The target was a MerR family transcriptional regulator from Actinomycetes: MPDAANFDDVDYPTYTTGQVARMLTVQQAFLRSLDAADIITPQRSPGGHRRYSRRQVTLIVRLREQLDEGHTLAAAVRITDLQDQLEQAHTEISRLRNQPRQ

The starting binder was a 126-residue nanobody: QVQLVESGGGLVQAGGSLRLSCAASGRTSYVLGYGWFRQAQGKEREFVATIDSLDGRTYYTNSVKGRFTISRDDATNTVYLQMNSLKPEDTAIYYCAASLDLDYSKADLPNNYRYWGQGTQVTVSS

The two are predicted to dock like this:
Amino acid sequence: MPDAANFDDVDYPTYTTGQVARMLTVQQAFLRSLDAADIITPQRSPGGHRRYSRRQVTLIVRLREQLDEGHTLAAAVRITDLQDQLEQAHTEISRLRNQPRQ
Amino acid sequence: QVQLVESGGGLVQAGGSLRLSCAASGRTSYVLGYGWFRQAQGKEREFVATIDSLDGRTYYTNSVKGRFTISRDDATNTVYLQMNSLKPEDTAIYYCAASLDLDYSKADLPNNYRYWGQGTQVTVSS
Repeated sequence: MPDAANFDDVDYPTYTTGQVARMLTVQQAFLRSLDAADIITPQRSPGGHRRYSRRQVTLIVRLREQLDEGHTLAAAVRITDLQDQLEQAHTEISRLRNQPRQ
Repeated sequence: QVQLVESGGGLVQAGGSLRLSCAASGRTSYVLGYGWFRQAQGKEREFVATIDSLDGRTYYTNSVKGRFTISRDDATNTVYLQMNSLKPEDTAIYYCAASLDLDYSKADLPNNYRYWGQGTQVTVSS
């Protein structure tokens, strides 16, 4: 298997635009607009086709959720960024609580 | 915005089989993974199995491998847990759960799941 080590890599470029659009029930034009706005920029295959990672697919779902709540795209991007910052802070608090004493 | 309703629980003799169903409704296009968890009396909720919505990839806790099978019917948005060779240790309330995240390293963590069903009792007698 040529990419067995990449199988568990959440950032490995795997899914085509068509696959993501079908799986998430979004238009390909929507996905391309996220790329054009530098919000989600997938890697390109050697043939020039977009390939999305699992992390990127998850972010698309998170943005879609905020858009369906009635937020603008700019607000959706900011909300997901703040959610990520909160998770990072929560993880750091847990690390500090478990830190060994000197 | 996603509702999950489990069914198919009951009383079964050791060595028997049951199939649990989980009907998902609402904004299910957000759901990237479905999982089964169980909670025996006096114990913490534990991971049983998960299936993702993209690749159909499955993961199982070690104690159920080879005996339980998780599957999903895209047409009906129903997730199943086929439980074979049941043991008294499998007695628990079984919960269906839905996740909006494809991070497989978190698939066994209850906090990775946004939506939960009310649970269905499975009791395995000697």

The site was mostly helical, with a hydrophobic patch (target Tyr15, Met23, Val57 and Val61) bordered by charges (target Arg54, Arg64, Glu65 and Asp68). All three binder CDR loops reached it. Numbering is sequential, following no antibody scheme. All structures and binding effects were computed, and none was tested experimentally.

## Candidate 1

Binder Asp52, in CDR2 and without steady target contact, was mutated to Asn. For binding, the mutation was predicted to be neutral. Asn52 hydrogen-bonded to target Tyr15, but binder Tyr30 lost its packing against target Arg64, perhaps offsetting the gain.

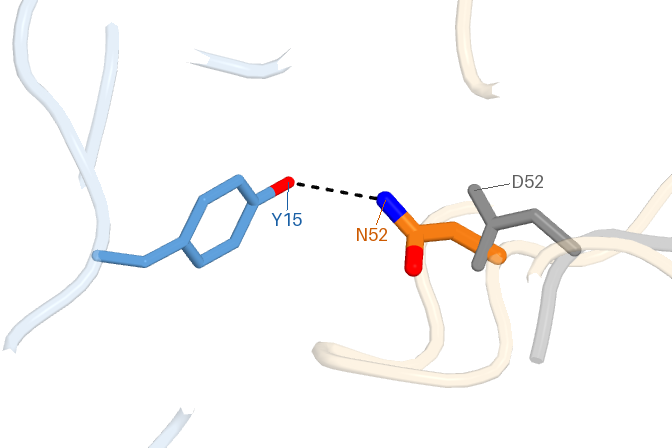
Asp52 to Asn beside target Tyr15, with the old side chain gray, the new one orange and target residues blue. Dashes in these pictures mark polar contacts in a single prediction; the discussion ignores those that don't recur across predictions.

## Candidate 2

CDR3's Arg114, which formed a salt bridge with target Glu65, became Lys. This form was predicted to perform worse than the starting design. It could not be placed reliably, suggesting that charge alone did not replace arginine's reach and broad hydrogen-bonding head.

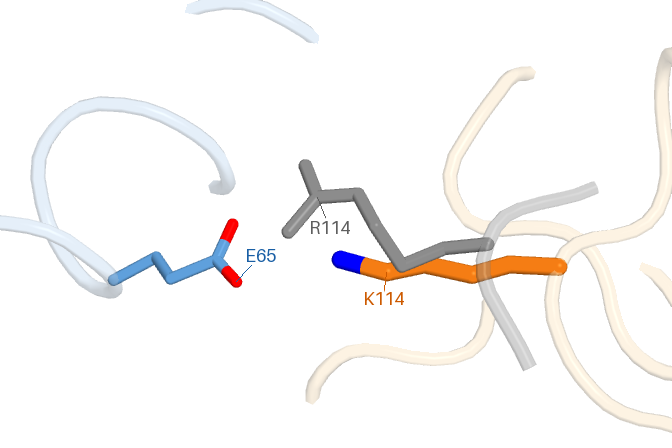
Arg114 to Lys, with target Glu65.

## Candidate 3

This candidate combined Tyr30 to Arg, Asp52 to Asn, Ala107 to Met and Asn111 to Ser. Only CDR1's Tyr30 had made steady contacts, lying against target Arg64, Glu65 and Asp68 and hydrogen-bonding to the last. The model estimated greatly diminished binding. No dependable complex emerged; losing the aromatic ring was a plausible cause, though not an isolated one.

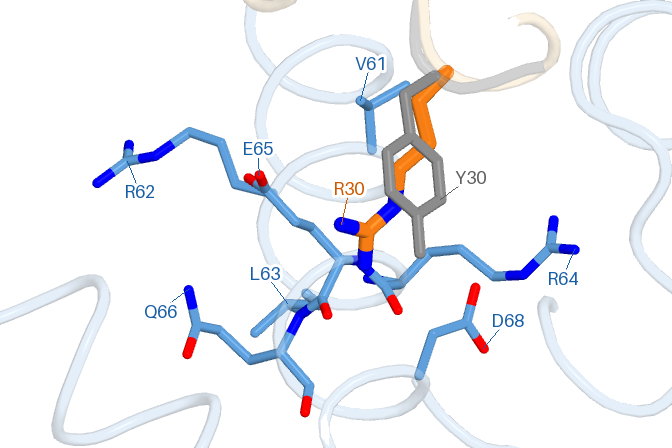
Tyr30 to Arg, overlaid on the earlier pose near target Arg64, Glu65 and Asp68.

## Candidate 4

Asp108, a CDR3 residue with no steady target partner, became Ser. Predicted binding stayed level. Serine found no partner either. Binder Leu32 and Asp103 gained contact with target Met23 and Val10, respectively, while binder Asp55 lost its hydrogen bond to target Tyr15, possibly an even trade.

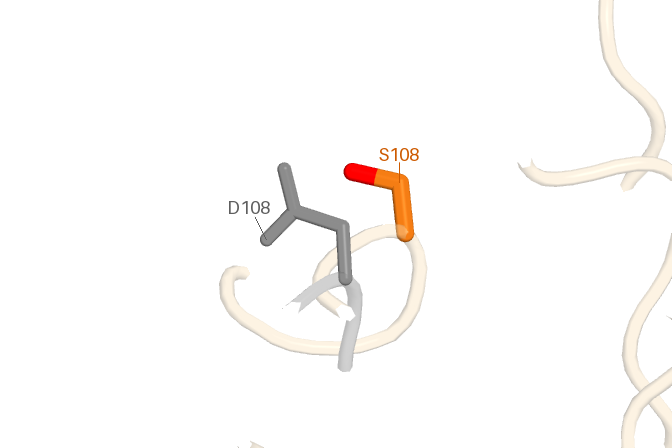
Asp108 to Ser, with no target residue close enough to draw.

## Candidate 5

The mutations were Ser29 to Thr, Arg57 to Ser, Tyr59 to Met and Tyr115 to Glu. Binder Arg57 had rested on target Phe7, while the others only grazed the target. Modeled engagement was sharply reduced. With no trustworthy placement, contacts could not show which mutation mattered.

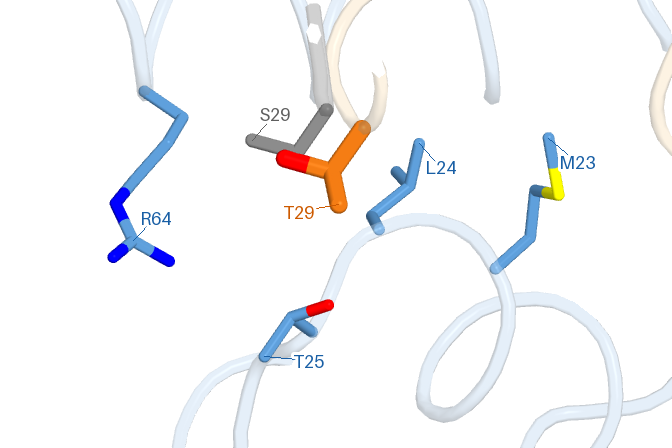
Ser29 to Thr, with target Met23, Leu24, Thr25 and Arg64.

## Candidate 6

CDR3's Leu102, which packed against target Arg54 and Val57, became Thr. As far as predicted binding went, the change was neutral. Thr102 lost the contact with target Val57, kept a backbone hydrogen bond to target Thr58 and added one to target Arg54. Binder Asp101 also bonded to target Thr58, so polar contacts may have compensated for lost packing.

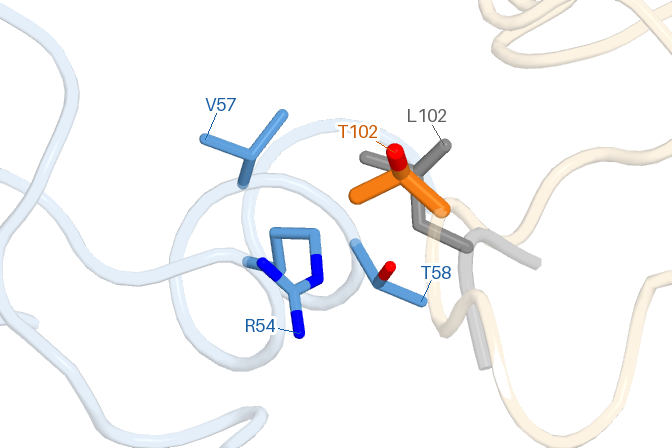
Leu102 to Thr, with target Arg54, Val57 and Thr58.

## Candidate 7

CDR3's Tyr115, which brushed target Glu65, became Trp. In the model, this form performed on a par with the starting design. The larger ring made no lasting contact, consistent with a peripheral position.

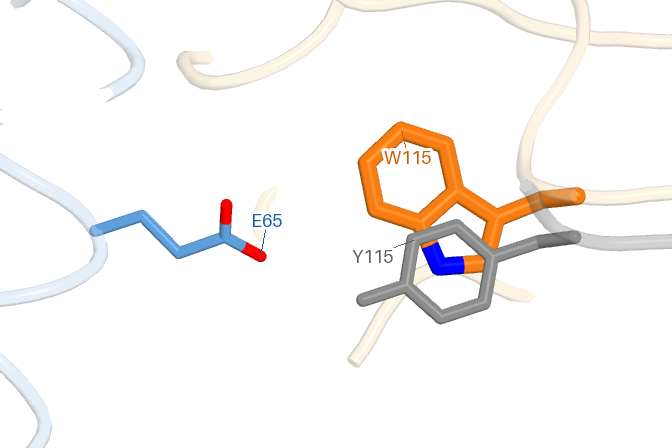
Tyr115 to Trp, with target Glu65.

## Candidate 8

Leu54 to Phe in CDR2 came with Ala107 to Ile, Leu109 to Tyr and Pro110 to Leu in CDR3. Only binder Leu54 had engaged steadily, nestling against target Tyr15, Met23 and Val57. The model estimated much weaker binding. It gave no reliable arrangement: phenylalanine may have crowded the patch, or removing proline may have reshaped CDR3.

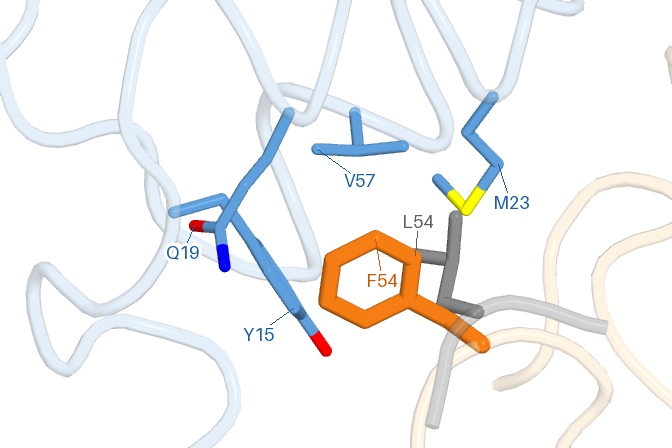
Leu54 to Phe, with target Tyr15, Gln19, Met23 and Val57.

## Candidate 9

Ser29 became Glu, Asp55 became Pro, Arg57 became Tyr and Tyr104 became Gln. Ser29 had skimmed the target; the other three had contacted target Tyr15, Phe7 and Arg54, respectively. Expected binding held steady.

Binder Tyr57 and Gln104 both packed against target Phe7, but Pro55 lost the hydrogen bond to target Tyr15, and Glu29 sat near the like charge of target Asp68. Gains and penalties may have balanced.

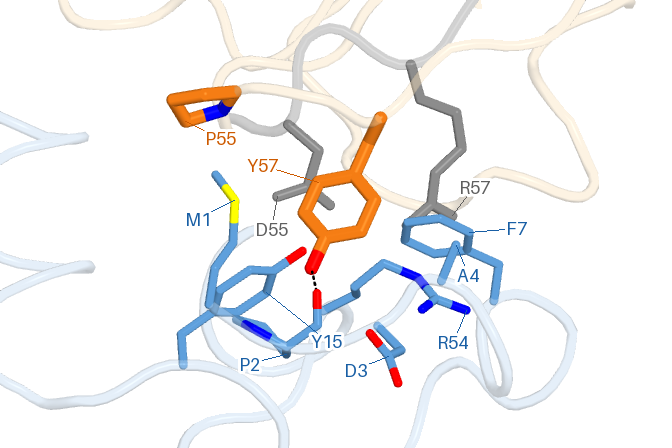
Arg57 to Tyr and Asp55 to Pro, with target residues including Phe7, Tyr15 and Arg54.

## Candidate 10

This candidate carried Arg27 to Lys, Asp52 to Asn, Ala107 to Met and Asp108 to Ser. CDR1's Arg27 had lightly touched target Asp68, and the rest had no steady contacts. Predicted engagement improved, making this the best design so far, and all four mutations were carried forward.

Asn52 hydrogen-bonded to target Tyr15, and Met107 laid its flexible, nonpolar side chain against target Phe7. Lys27 remained marginal and Ser108 unengaged. Since Asn52 and Ser108 had each been neutral alone, the gain may have needed the combination; no single mutation could be credited.

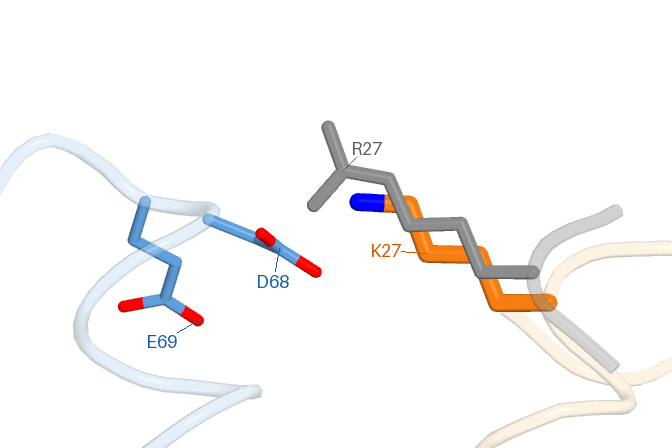
Arg27 to Lys, with target Asp68 and Glu69.

## Candidate 11

The mutations were Tyr30 to Leu, Leu32 to Ile, Ser53 to Phe and Leu102 to Ala. Tyr30 had bonded to target Asp68, Ser53 had touched target Met23, and both leucines had reached target Val57. For binding, the set was predicted to be detrimental.

All those contacts disappeared, as did the bond from binder Asn52 to target Tyr15, although Ala102 kept its backbone hydrogen bonds. Losing tyrosine's hydroxyl and thinning the hydrophobic cover probably both contributed.

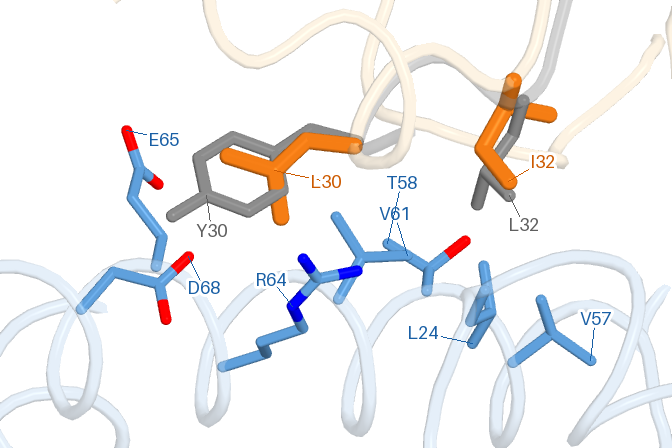
Tyr30 to Leu and Leu32 to Ile, with target residues including Val57, Val61 and Asp68.

## Candidate 12

Leu32 became Val, Leu54 became Arg, Arg57 became Leu and Tyr59 became Glu. The original leucines had covered the hydrophobic patch, Arg57 had grazed target Asn6, and Tyr59 had rested on target Phe7. This form was predicted to perform far worse than the best design so far. No convincing complex formed, perhaps because charged side chains now faced nonpolar surfaces.

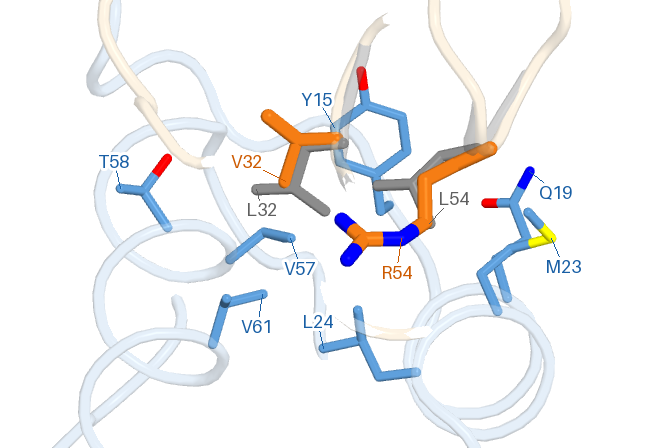
Leu54 to Arg and Leu32 to Val, overlaid on the earlier pose near target Tyr15, Met23, Val57 and Val61.

## Candidate 13

Binder Met107, which lay against target Phe7, reverted to Ala. The model estimated essentially unchanged binding, and Met107 was retained. Alanine lost the contact, which appeared dispensable, perhaps because binder Tyr59 and Tyr104 also covered that ring.

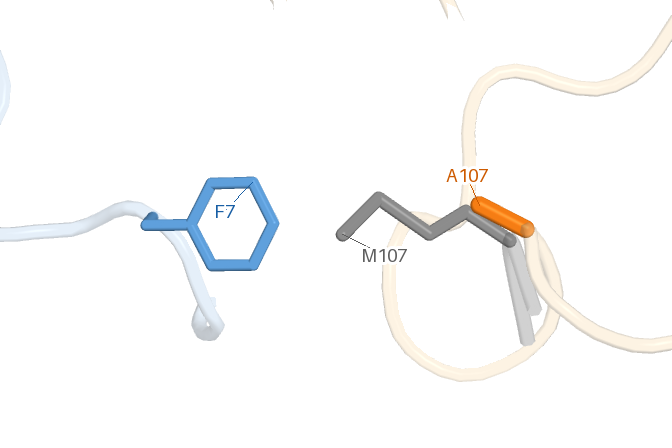
Met107 to Ala, with target Phe7.

## Candidate 14

CDR1's Leu32, seated against target Val57, Thr58 and Val61, became Phe. Predicted binding dropped steeply. The binder could no longer be positioned with confidence. Because this mutation came alone, it suggested that this spot on the helix had little room for a rigid aromatic ring.

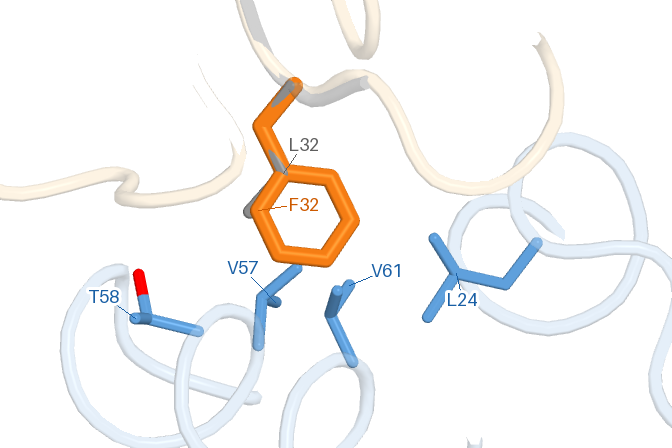
Leu32 to Phe, overlaid on the earlier pose near target Leu24, Val57, Thr58 and Val61.

## Candidate 15

Tyr30 to Gly, Asn52 to Val, Tyr104 to Arg and Arg114 to His came together. The old residues' partners had included target Asp68, Tyr15, Arg54 and Glu65, respectively. Computed engagement was greatly reduced. No reliable structure resulted; lost polar bonds and a new positive charge near target Arg54 were both possible causes.

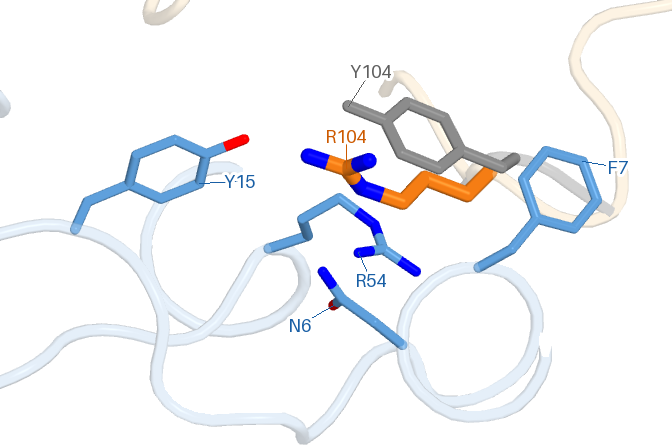
Tyr104 to Arg, overlaid on the earlier pose near target Asn6, Phe7, Tyr15 and Arg54.

## Candidate 16

Ser29 became Tyr, Tyr59 became Thr, Leu100 became Gly and Tyr115 became Phe. Tyr59 had packed against target Phe7 and Leu100 against target Val61, while the others made little or no contact. The combination was predicted to be detrimental to binding. Tyr29 met target Arg64, but binder Tyr30 lost that contact, and both shortened residues gave up their packing, which probably outweighed the gain.

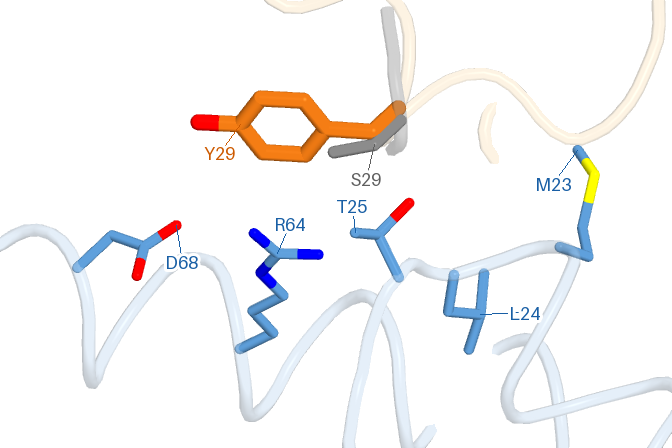
Ser29 to Tyr, with target residues including Leu24, Arg64 and Asp68.

## Candidate 17

This candidate combined Ser29 to Tyr, Leu32 to Val, Leu54 to Tyr and Asp101 to Ile. Ser29 had been marginal, both leucines had contacted target Val57, and Asp101 had leaned on target Thr58. In the model, it performed far worse than the best design so far. Its placement was uncertain, plausibly because resizing both leucines spoiled the hydrophobic fit.

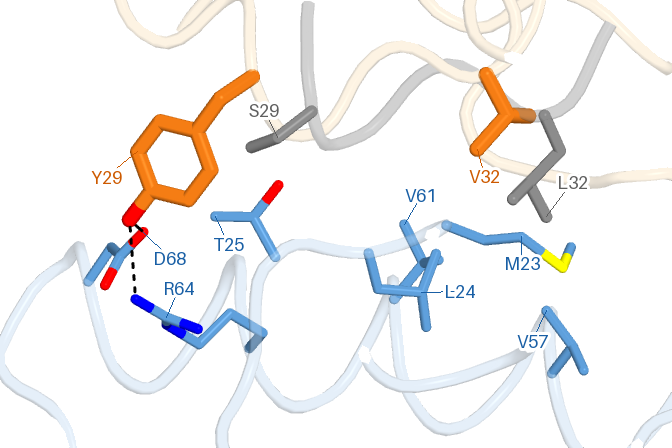
Ser29 to Tyr and Leu32 to Val, with target residues including Val57, Val61 and Arg64.

## Candidate 18

CDR1's Gly33, which had no steady target contact, became Leu. The model estimated that this greatly boosted binding, and the mutation was kept. Leu33 made no steady contact either, so direct contacts did not explain the result. Replacing flexible glycine may have steadied the loop carrying binder Tyr30 and Leu32, or improved packing within the nanobody.

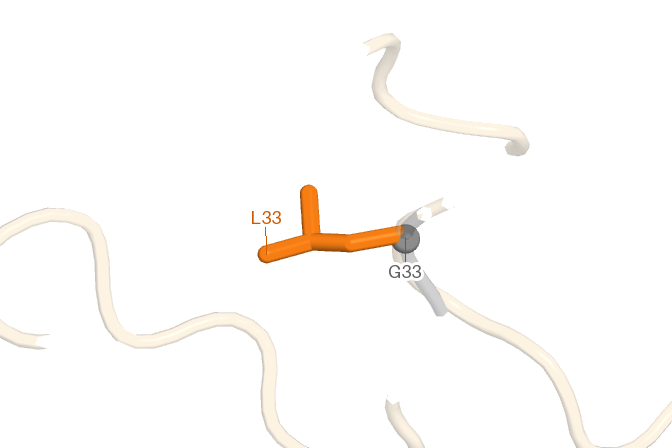
Gly33 to Leu, with no target residue close enough to draw.

## The final design

Candidate 18 was the best overall, predicted to bind far better than the start, with moderate confidence in its modeled interface. It carried Arg27 to Lys, Gly33 to Leu, Asp52 to Asn, Ala107 to Met and Asp108 to Ser.

Its sequence was: QVQLVESGGGLVQAGGSLRLSCAASGKTSYVLLYGWFRQAQGKEREFVATINSLDGRTYYTNSVKGRFTISRDDATNTVYLQMNSLKPEDTAIYYCAASLDLDYSKMSLPNNYRYWGQGTQVTVSS

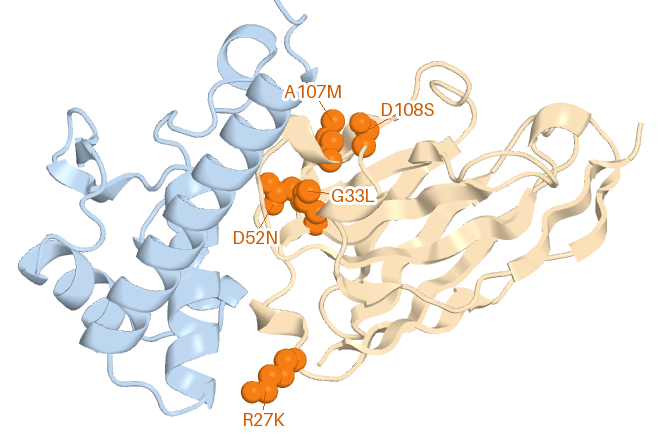
The final complex, with the target pale blue, the binder pale orange and side chains differing from the start as orange spheres.

The predictions favored leucines at binder positions 32, 54 and 100 over the target's hydrophobic patch. Around them, they favored binder Tyr30 bonding to target Asp68, Arg114 pairing with target Glu65, and packing against target Phe7, here from Tyr59, Tyr104 and the dispensable Met107. The evidence was clearest for binder Leu32, Arg114 and the noncontacting Leu33, each isolated by a single mutation. Position 102, which bonded through its backbone, tolerated threonine.

The predictions argued against phenylalanine at binder position 32 and lysine at 114. Less directly, combined mutations warned against replacing Tyr30, putting a ring or a charge at 54, and stripping the side chain from 100.